Client: My target is Zinc finger CHC2-type domain-containing protein: MRAYQFMEHNILVTISEYLNLTKRKKNYFGLCPFHYDKTPSFAVYPDRNMFHCFGCGAEGDSNDFIEKLCLLAWVRLRHTA

My starting antibody Fv, numbered sequentially along each chain, is: VH: QVQLQQWGAGLLKPSETLSLTCGVYGERLFKDSWSWVRQPPGKRLEWIGEIRGFGLANYHPSLKSRVTISLDMSKNQFSLNLTSVTAADTAVYFCARSAQFDTPALAPWGQGTLVTVSS VL: DIQMTQSPSFVSASVGDRVTITCRASQGISNYLAWYQQKPGKAPKLVIYAADNLHSGVPSRFSGSGSGTEFTLTISSLQPEDFATYYCQHYYRSDSFGQGTKLEIK

Backbone model:
């Protein structure tokens, strides 16, 4: 029980460190870091411990988010440095 | 309490590259969007583009081939490069912060830099 | 791209007057609209965001309304410091500004 609850909260804590999120009922929304849009199409579902972007289709758990974000940052830094 | 201060050369010859820098104080760059806007003398404001903290940039289509916006996370600064300038690029250039969706408008703004391209 | 058209282009008014400025978008932009005040030689200052939200520190005589394609900025009792140029801006998918409305003392 406690391990499940801790894992369920990791997605929100993890993603909140990198993105500004707005709560709408029990779910959270923000601007996707993986594709450009002015619409907050990036959804975080704490109950399901997952994210999903309605704009670009990116989805996964906390590990998938960090992996995708690191790849994006690595590509950007390599090209801009 | 976020403040923006900008600097760079204000007088250019045609074909040179415009280069401006904006320092951000009171906030780290990575959670918000950072924009450049220009205003030709006597004309309306023109959005140039923006960049987000992980390097995701978007530019106005009419300028996309000549413009680059870059981040320097260690100095907490972002910059504008506009290549191959002409007299039409003469304007006051402003940097500005664009927050997330629920406060998406441009605030605060930098103090502005007049860039003049000789004819 | 979404075109922003302001009217009127000029307003000549006296201190104490009620002034209304209109902004029209060529396509629906929901409430993703901001109003800015700009004085000569200065950067714009945010007045209203999300069509009707007053920015921190802005006097309550300023108000915004509208959604979709038609928006208004109202100053209920004009003060000397309100003489400036006002711009609307949409931030729906992209950004563009209206051409401005200059508010001058009569």
């Amino acid at each position: 029980m406690r391990a499940y609850q801790f894992m369920e909260h990791n997605i929100l804590v993890t993603i909140s460190e990198y993105l500004n999120l707005t709560k709408r009922k029990k779910n959270y929304f923000g601007l996707c870091p993986f594709h450009y849009d002015k619409t907050p199409s990036f959804a975080v579902y704490p109950d399901r411990n997952m994210f999903h972007c309605f704009g670009c289709g990116a989805e996964g758990d906390s590990n998938d988010f960090i992996e995708k974000l690191c790849l994006l940052a690595w590509v950007r830094l390599r090209h801009t440095a | 309490q976020v403040q923006l201060q900008q600097w760079g050369a204000g007088l250019l010859k045609p074909s040179e590259t415009l280069s401006l820098t904006c320092g951000v104080y009171g906030e780290r760059l990575f959670k918000d969007s950072w924009s450049w806007v220009r205003q030709p003398p006597g004309k309306r404001l023109e959005w140039i583009g923006e960049i987000r903290g992980f390097g995701l940039a978007n530019y106005h289509p009419s300028l996309k081939s000549r413009v680059t916006i870059s981040l320097d996370m260690s100095k907490n600064q972002f910059s504008l490069n506009l290549t191959s300038v002409t007299a039409a690029d003469t304007a006051v250039y402003f940097c500005a912060r664009s927050a997330q969706f629920d406060t998406p408008a441009l605030a605060p703004w930098g103090q502005g830099t007049l860039v003049t391209v000789s004819s | 791209d979404i075109q922003m058209t302001q009217s009127p282009s000029f307003v000549s008014a006296s201190v104490g007057d009620r002034v209304t400025i209109t902004c029209r978008a060529s396509q629906g932009i929901s409430n993703y609209l901001a109003w800015y005040q700009q004085k000569p030689g200065k950067a714009p200052k945010l007045v209203i965001y999300a069509a009707d939200n007053l920015h921190s520190g802005v006097p309550s005589r300023f108000s915004g309304s509208g959604s979709g394609t038609e928006f208004t900025l109202t100053i209920s009792s004009l003060q000397p410091e309100d003489f400036a140029t006002y711009y609307c801006q949409h931030y729906y998918r992209s950004d563009s500004f209206g051409q401005g409305t200059k508010l001058e003392i009569k």

Consultant: The structures and outcomes here all come from computation, and no affinity is measured.

Client: Would ordering heavy p.Gln100Leu give me a better binder than I have now?

Consultant: No, a worse one is predicted. This CDR-H3 glutamine grazes target Asn20 and Leu31, and with leucine the antibody cannot be placed reliably. The position may prefer a polar side chain.

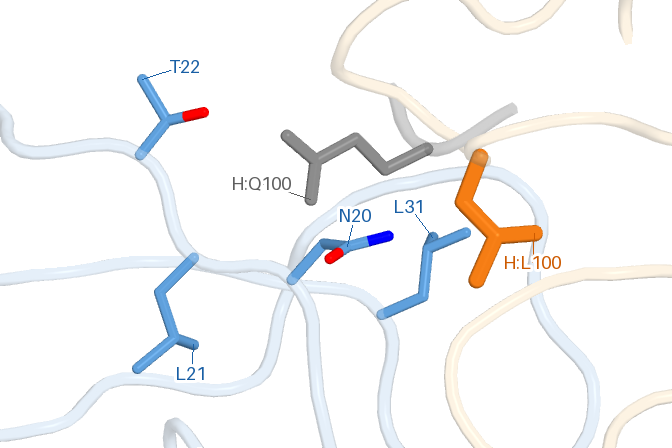
Heavy p.Gln100Leu near target Asn20 and Leu31, with the old side chain gray, the new one orange and target residues blue. In every panel, a dashed line is a polar contact in that particular model; the text counts only contacts that most of the models share.

Client: Is the interaction likely to be reinforced by heavy p.Phe54Ile?

Consultant: No, likely undermined. The CDR-H2 phenylalanine rests against target Tyr18 and Leu69, while isoleucine leaves the binding arrangement uncertain. A flat ring probably covers these helical residues better than a shorter, branched chain.

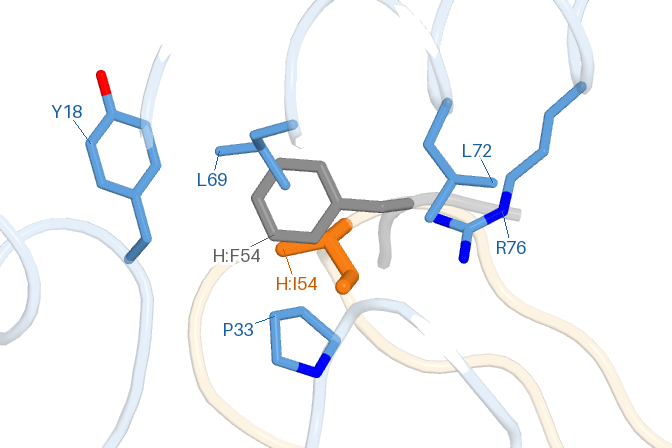
Heavy p.Phe54Ile near target Tyr18 and Leu69.

Client: Does heavy p.Pro104Ser help or hurt?

Consultant: Neither, by prediction. Both residues at this CDR-H3 position lack steady contact with the target. Heavy Lys31 loses touch with target Tyr18, at no evident cost.

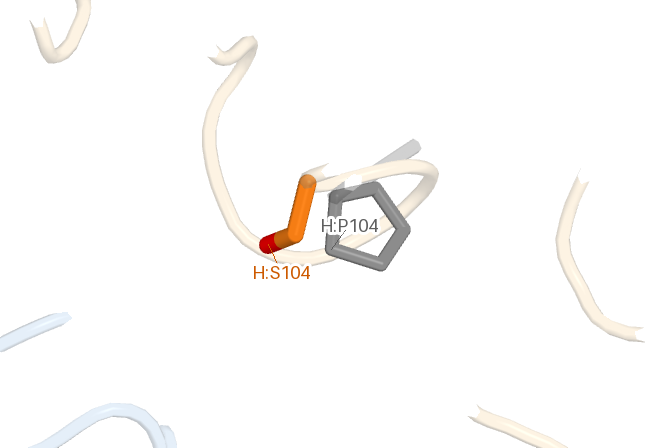
Heavy p.Pro104Ser, with no target residue near enough to draw.

Client: Would ordering heavy p.Glu50Ile, heavy p.Leu56Val and light p.Ser94Leu together improve my binder?

Consultant: No, expect a far worse one, with no dependable model of the complex. In CDR-H2, heavy Glu50 hydrogen-bonds to target Tyr36 and forms a salt bridge with Lys38, and isoleucine can do neither. Heavy Leu56 lies against target His35, Tyr36 and Arg76, while light Ser94 has no steady partner. The blame cannot be divided from this design.

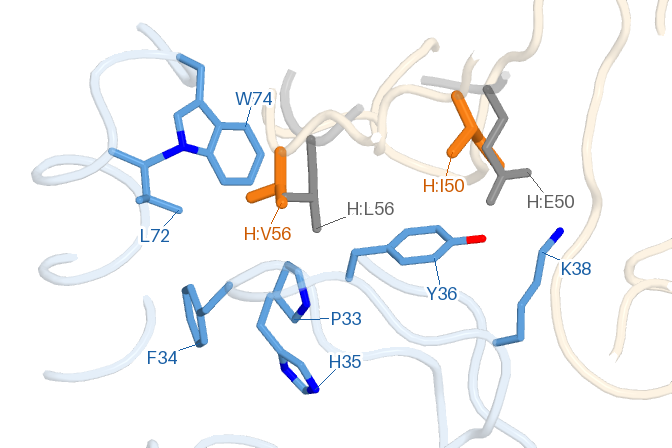
Heavy p.Glu50Ile and p.Leu56Val near target His35, Tyr36 and Lys38.

Client: Is heavy p.Glu50Tyr alone likely to strengthen the interaction?

Consultant: No, likely badly undermined, and again no credible complex emerges. Tyrosine can hydrogen-bond, but it is bulky and uncharged, suggesting that target Tyr36 and Lys38 need the smaller, acidic partner.

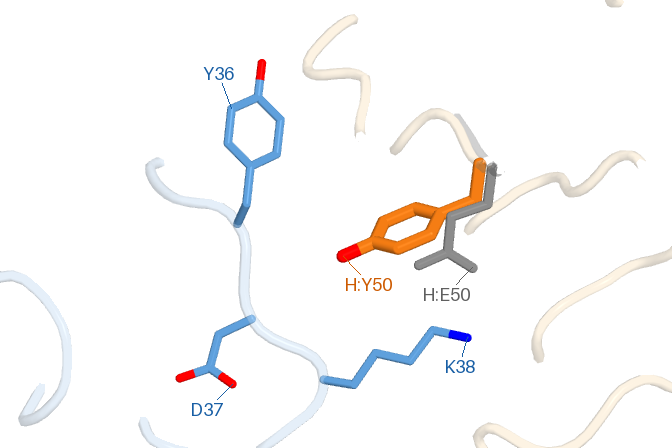
Heavy p.Glu50Tyr near target Tyr36, Asp37 and Lys38.

Client: Does heavy p.Asn58Ser help or hurt?

Consultant: Neither, as modelled. Serine keeps this CDR-H2 position against target Tyr36, and heavy Asp102 gains close contact with target Thr22. The asparagine's amide seems dispensable.

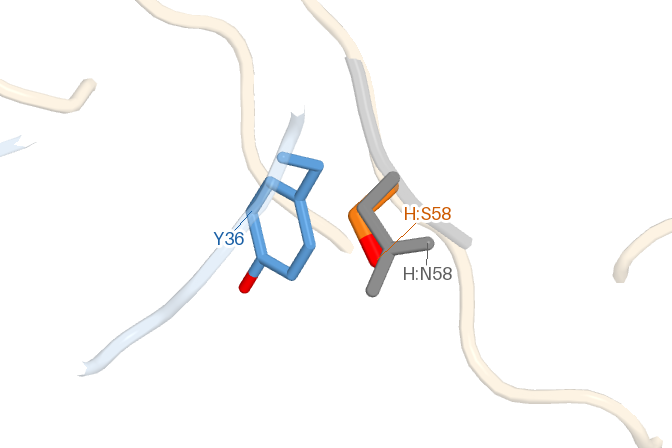
Heavy p.Asn58Ser beside target Tyr36.

Client: Would ordering light p.Tyr91Glu get me a better binder?

Consultant: No, an equivalent one is predicted. The CDR-L3 tyrosine only brushes target Lys38, and glutamate finds no steady partner. Backbone hydrogen bonds appear from light Tyr92 to target Lys38 and from heavy Phe54 to target Arg76. However, heavy Glu50 loses its salt bridge and heavy Lys31 its contact with target Leu19, so gains and losses may cancel.

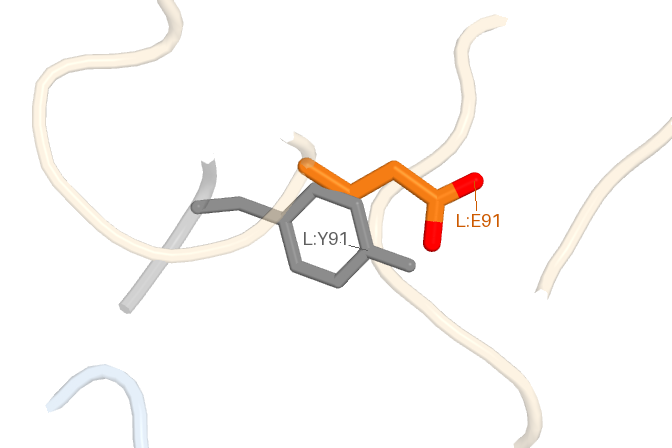
Light p.Tyr91Glu, with no target residue within drawing range.

Client: Are heavy p.Gly55Ser, p.Leu56Gln and p.Asn58Tyr together likely to reinforce the interaction?

Consultant: No, likely much weakened, with no trustworthy placement. In the template, meaning the best design so far, these CDR-H2 residues face target His35, Tyr36 and Arg76. Losing the nonpolar leucine or crowding Tyr36 could be responsible, but this design cannot separate the causes.

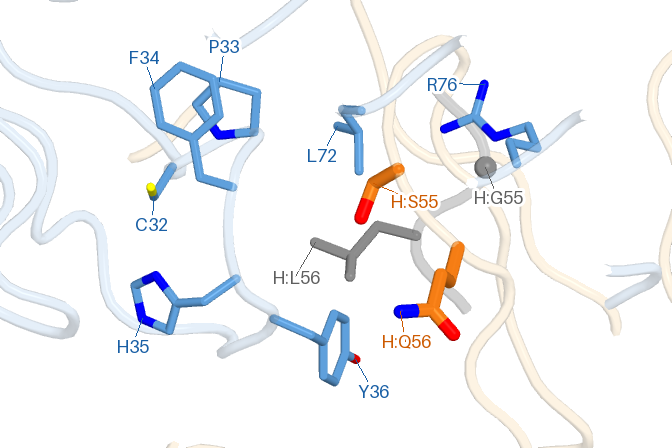
Heavy p.Gly55Ser and p.Leu56Gln near target His35, Tyr36 and Arg76.

Client: Do heavy p.Arg28Ser, p.Phe30Ile and p.Gln100Asn together help or hurt?

Consultant: They help greatly in the prediction, and this becomes the template. In CDR-H1, heavy Ile30 settles against target Tyr18, which phenylalanine only skimmed, while position 28 has no steady contact before or after. Heavy Asn100 sits against target Leu31 more firmly than glutamine does. Smaller side chains may let the loops seat better, though no single change can take the credit.

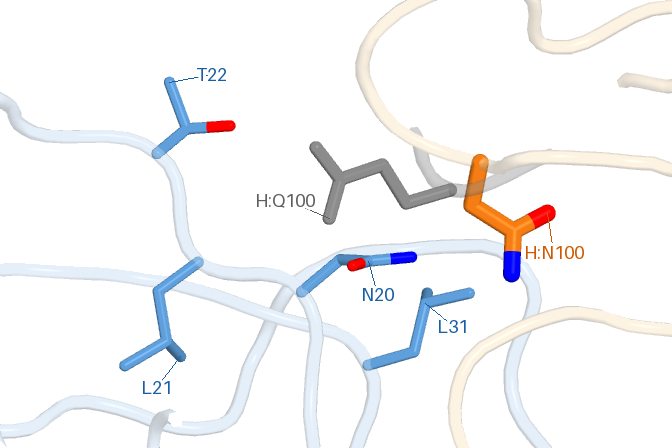
Heavy p.Gln100Asn near target Asn20 and Leu31.

Client: Would ordering heavy p.Asp32His, p.Glu50Leu and p.Phe54Val together improve on that?

Consultant: No, a far worse binder is predicted, and it shifts on the target. Heavy His32 loses the aspartate's hydrogen bond to target Asn20. Heavy Leu50 still touches target Tyr36, but without the hydrogen bond or the Lys38 salt bridge. Heavy Val54 keeps target Leu69 and picks up Pro33, giving up Tyr18 and Ala73. Heavy Arg52 also slips off target Leu31 and Tyr36, and its new hydrogen bond to the Cys32 backbone apparently cannot compensate.

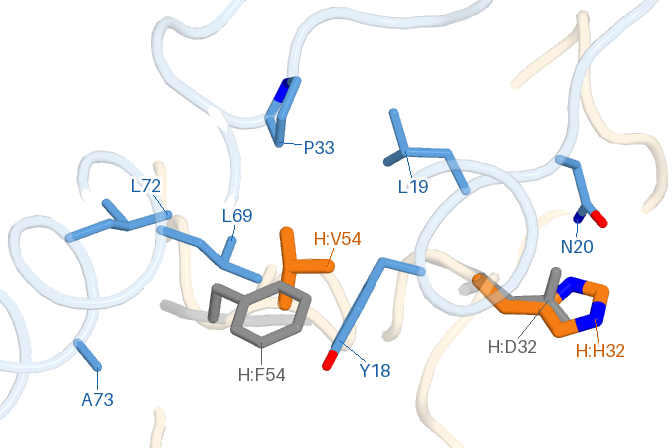
Heavy p.Asp32His and p.Phe54Val near target Tyr18, Asn20, Pro33 and Leu69.

Client: Is the interaction likely to be reinforced by heavy p.Leu106Met?

Consultant: Yes, likely reinforced, so the template takes this change too. Neither residue at this CDR-H3 position steadily touches the target, so the contacts don't explain the gain.

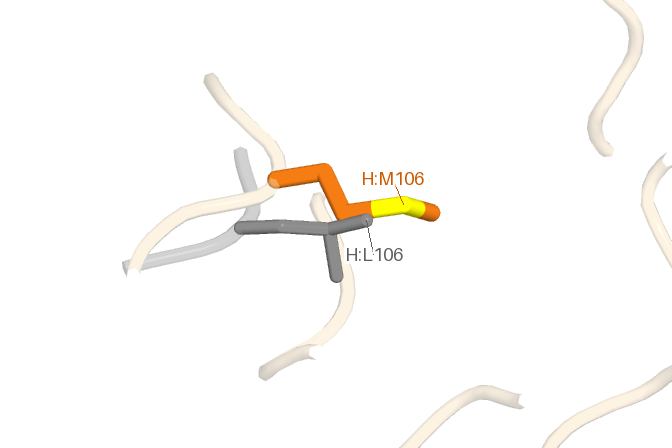
Heavy p.Leu106Met, with no target residue close enough to show.

Client: Does heavy p.Gly55Ser by itself help or hurt?

Consultant: Neither is expected. Serine leans on target Arg76, which glycine hardly reaches, but heavy Lys31 loses target Tyr18 and framework heavy Leu71 loses target Leu77. This tolerance suggests that serine alone does not account for the earlier CDR-H2 combination's decline.

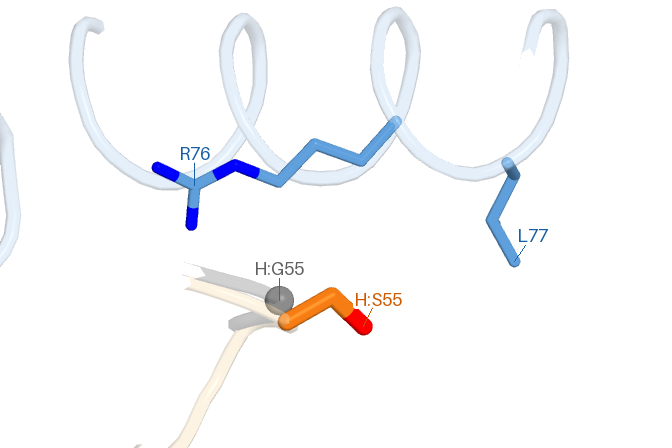
Heavy p.Gly55Ser near target Arg76 and Leu77.

Client: Would ordering light p.Asp95Gln give me a better binder?

Consultant: No, a worse one is predicted. This CDR-L3 aspartate forms a salt bridge with target Lys38, whereas neutral glutamine makes only glancing contact. The negative charge probably matters.

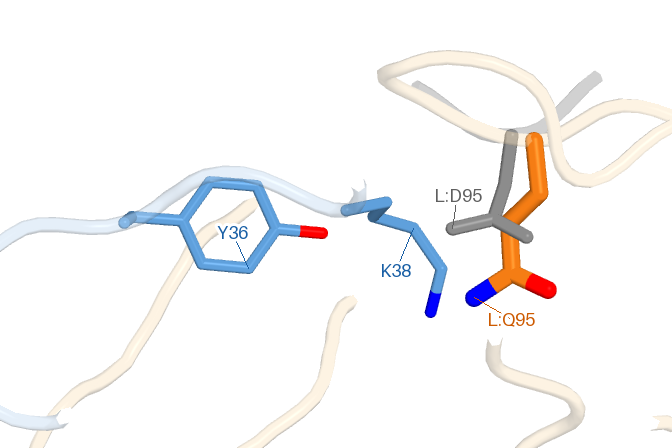
Light p.Asp95Gln near target Tyr36 and Lys38.

Client: Are heavy p.Ile30Val, p.Asp32Asn and p.Ser98Val together likely to strengthen the interaction?

Consultant: No, likely weakened. Heavy Val30 still meets target Tyr18, heavy Asn32 still hydrogen-bonds to target Asn20, and heavy position 98 remains without a steady partner. The contacts leave this decline unexplained.

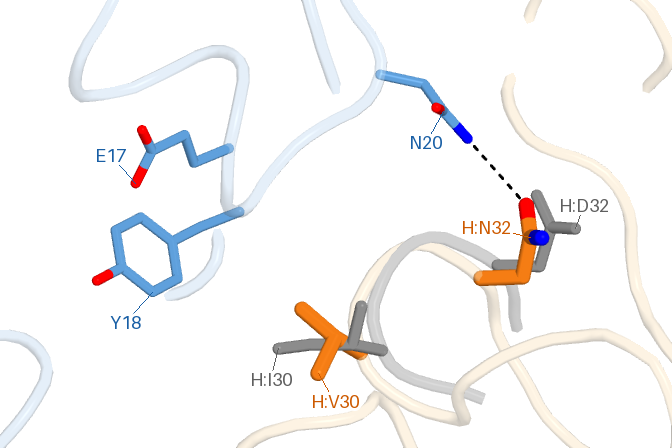
Heavy p.Ile30Val and p.Asp32Asn near target Glu17, Tyr18 and Asn20.

Client: Do heavy p.Lys31Glu, heavy p.Phe54Leu and light p.Tyr92Phe together help or hurt?

Consultant: They hurt badly in the prediction, leaving the complex unresolved. Heavy Lys31 runs along target Glu17 through Asn20 and hydrogen-bonds to the Ser16 backbone. Glutamate cannot donate that bond and might repel Glu17. Heavy position 54 also loses its ring, while light Tyr92 has only faint contact with target Lys38 to lose. The heavy changes are plausible causes, but neither is isolated.

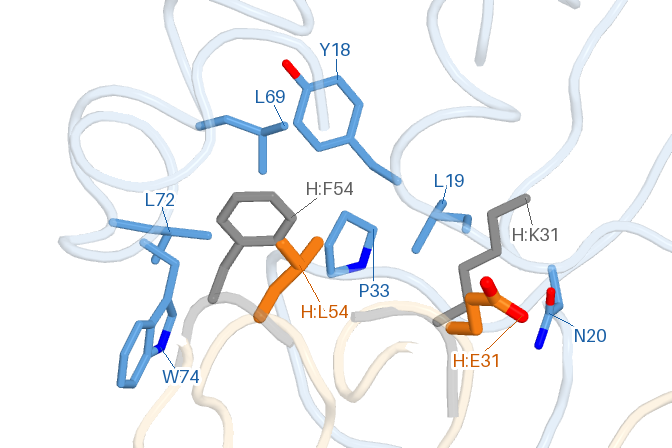
Heavy p.Lys31Glu and p.Phe54Leu near target Tyr18, Asn20 and Leu69.

Client: Would ordering light p.Asp95Trp improve my binder?

Consultant: No, expect a far worse one. Tryptophan lies against target Lys38 but cannot replace the salt bridge. Glutamine also lacks the charge and costs less, so bulk may add a further penalty.

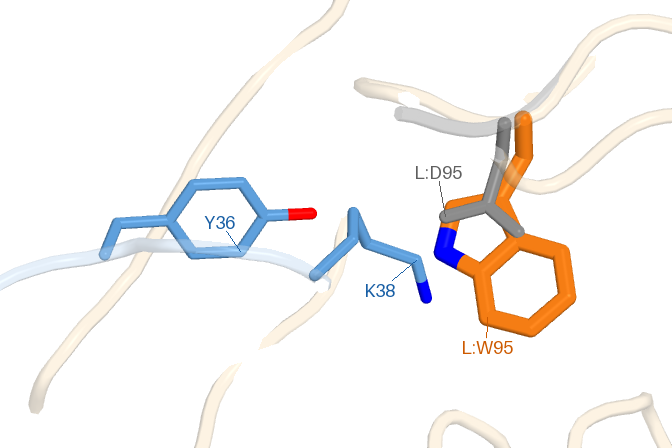
Light p.Asp95Trp near target Tyr36 and Lys38.

Client: Is the interaction likely to be reinforced by heavy p.Phe101Trp?

Consultant: No, likely left as is. The larger CDR-H3 ring keeps target Leu31 and Pro40 and trades Gly30 for Thr22. This surface seems to accept either aromatic residue.

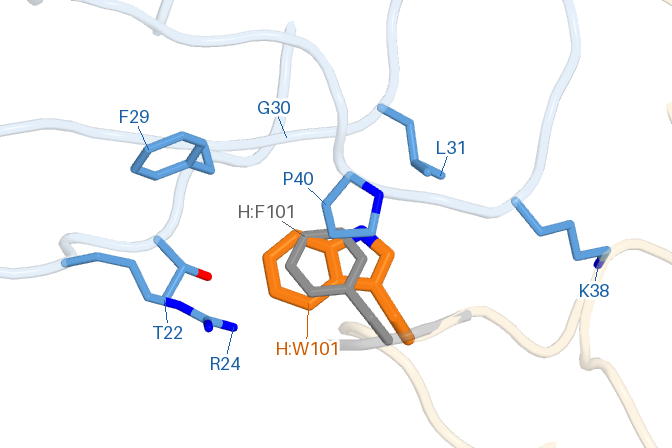
Heavy p.Phe101Trp near target Thr22, Gly30, Leu31 and Pro40.

Client: Which design comes out best overall?

Consultant: The template carrying heavy p.Arg28Ser, p.Phe30Ile, p.Gln100Asn and p.Leu106Met. It is predicted to be far better than the start, with moderate confidence in its interface. Its sequence is: VH: QVQLQQWGAGLLKPSETLSLTCGVYGESLIKDSWSWVRQPPGKRLEWIGEIRGFGLANYHPSLKSRVTISLDMSKNQFSLNLTSVTAADTAVYFCARSANFDTPAMAPWGQGTLVTVSS VL: DIQMTQSPSFVSASVGDRVTITCRASQGISNYLAWYQQKPGKAPKLVIYAADNLHSGVPSRFSGSGSGTEFTLTISSLQPEDFATYYCQHYYRSDSFGQGTKLEIK

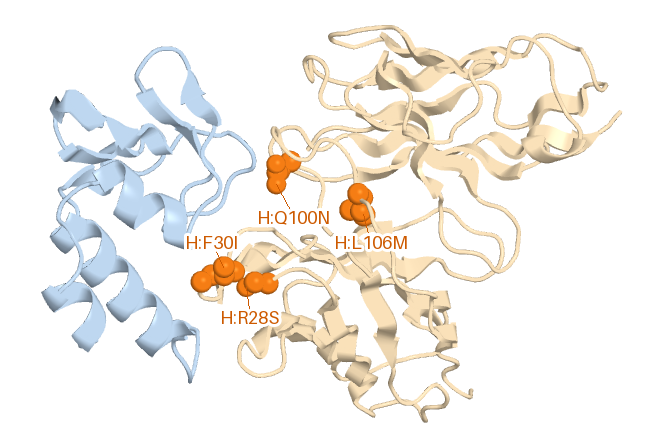
The final complex, with the target pale blue, the binder pale orange and side chains that differ from the start as orange spheres.

Client: What does this target want from a binder?

Consultant: The predictions favor acidic side chains at heavy 50 and light 95, both facing target Lys38, with heavy Glu50 also bonding to Tyr36. They favor phenylalanine at heavy 54 against target Tyr18, Leu69 and Ala73, and accept either phenylalanine or tryptophan at heavy 101 over Leu31 and Pro40.

The best model also uses heavy Lys31 and Asp32 along target Ser16 to Asn20, and heavy Arg52 and Leu56 around target Tyr36, though none is changed alone. Compact heavy Ile30 and Asn100 are favored as a set with Ser28, and heavy Met106 helps for unclear reasons. Serine is tolerated at heavy 55, 58 and 104.

The predictions argue against neutral or bulky replacements for the acids facing Lys38, an aliphatic residue at heavy 54, and leucine at heavy 100.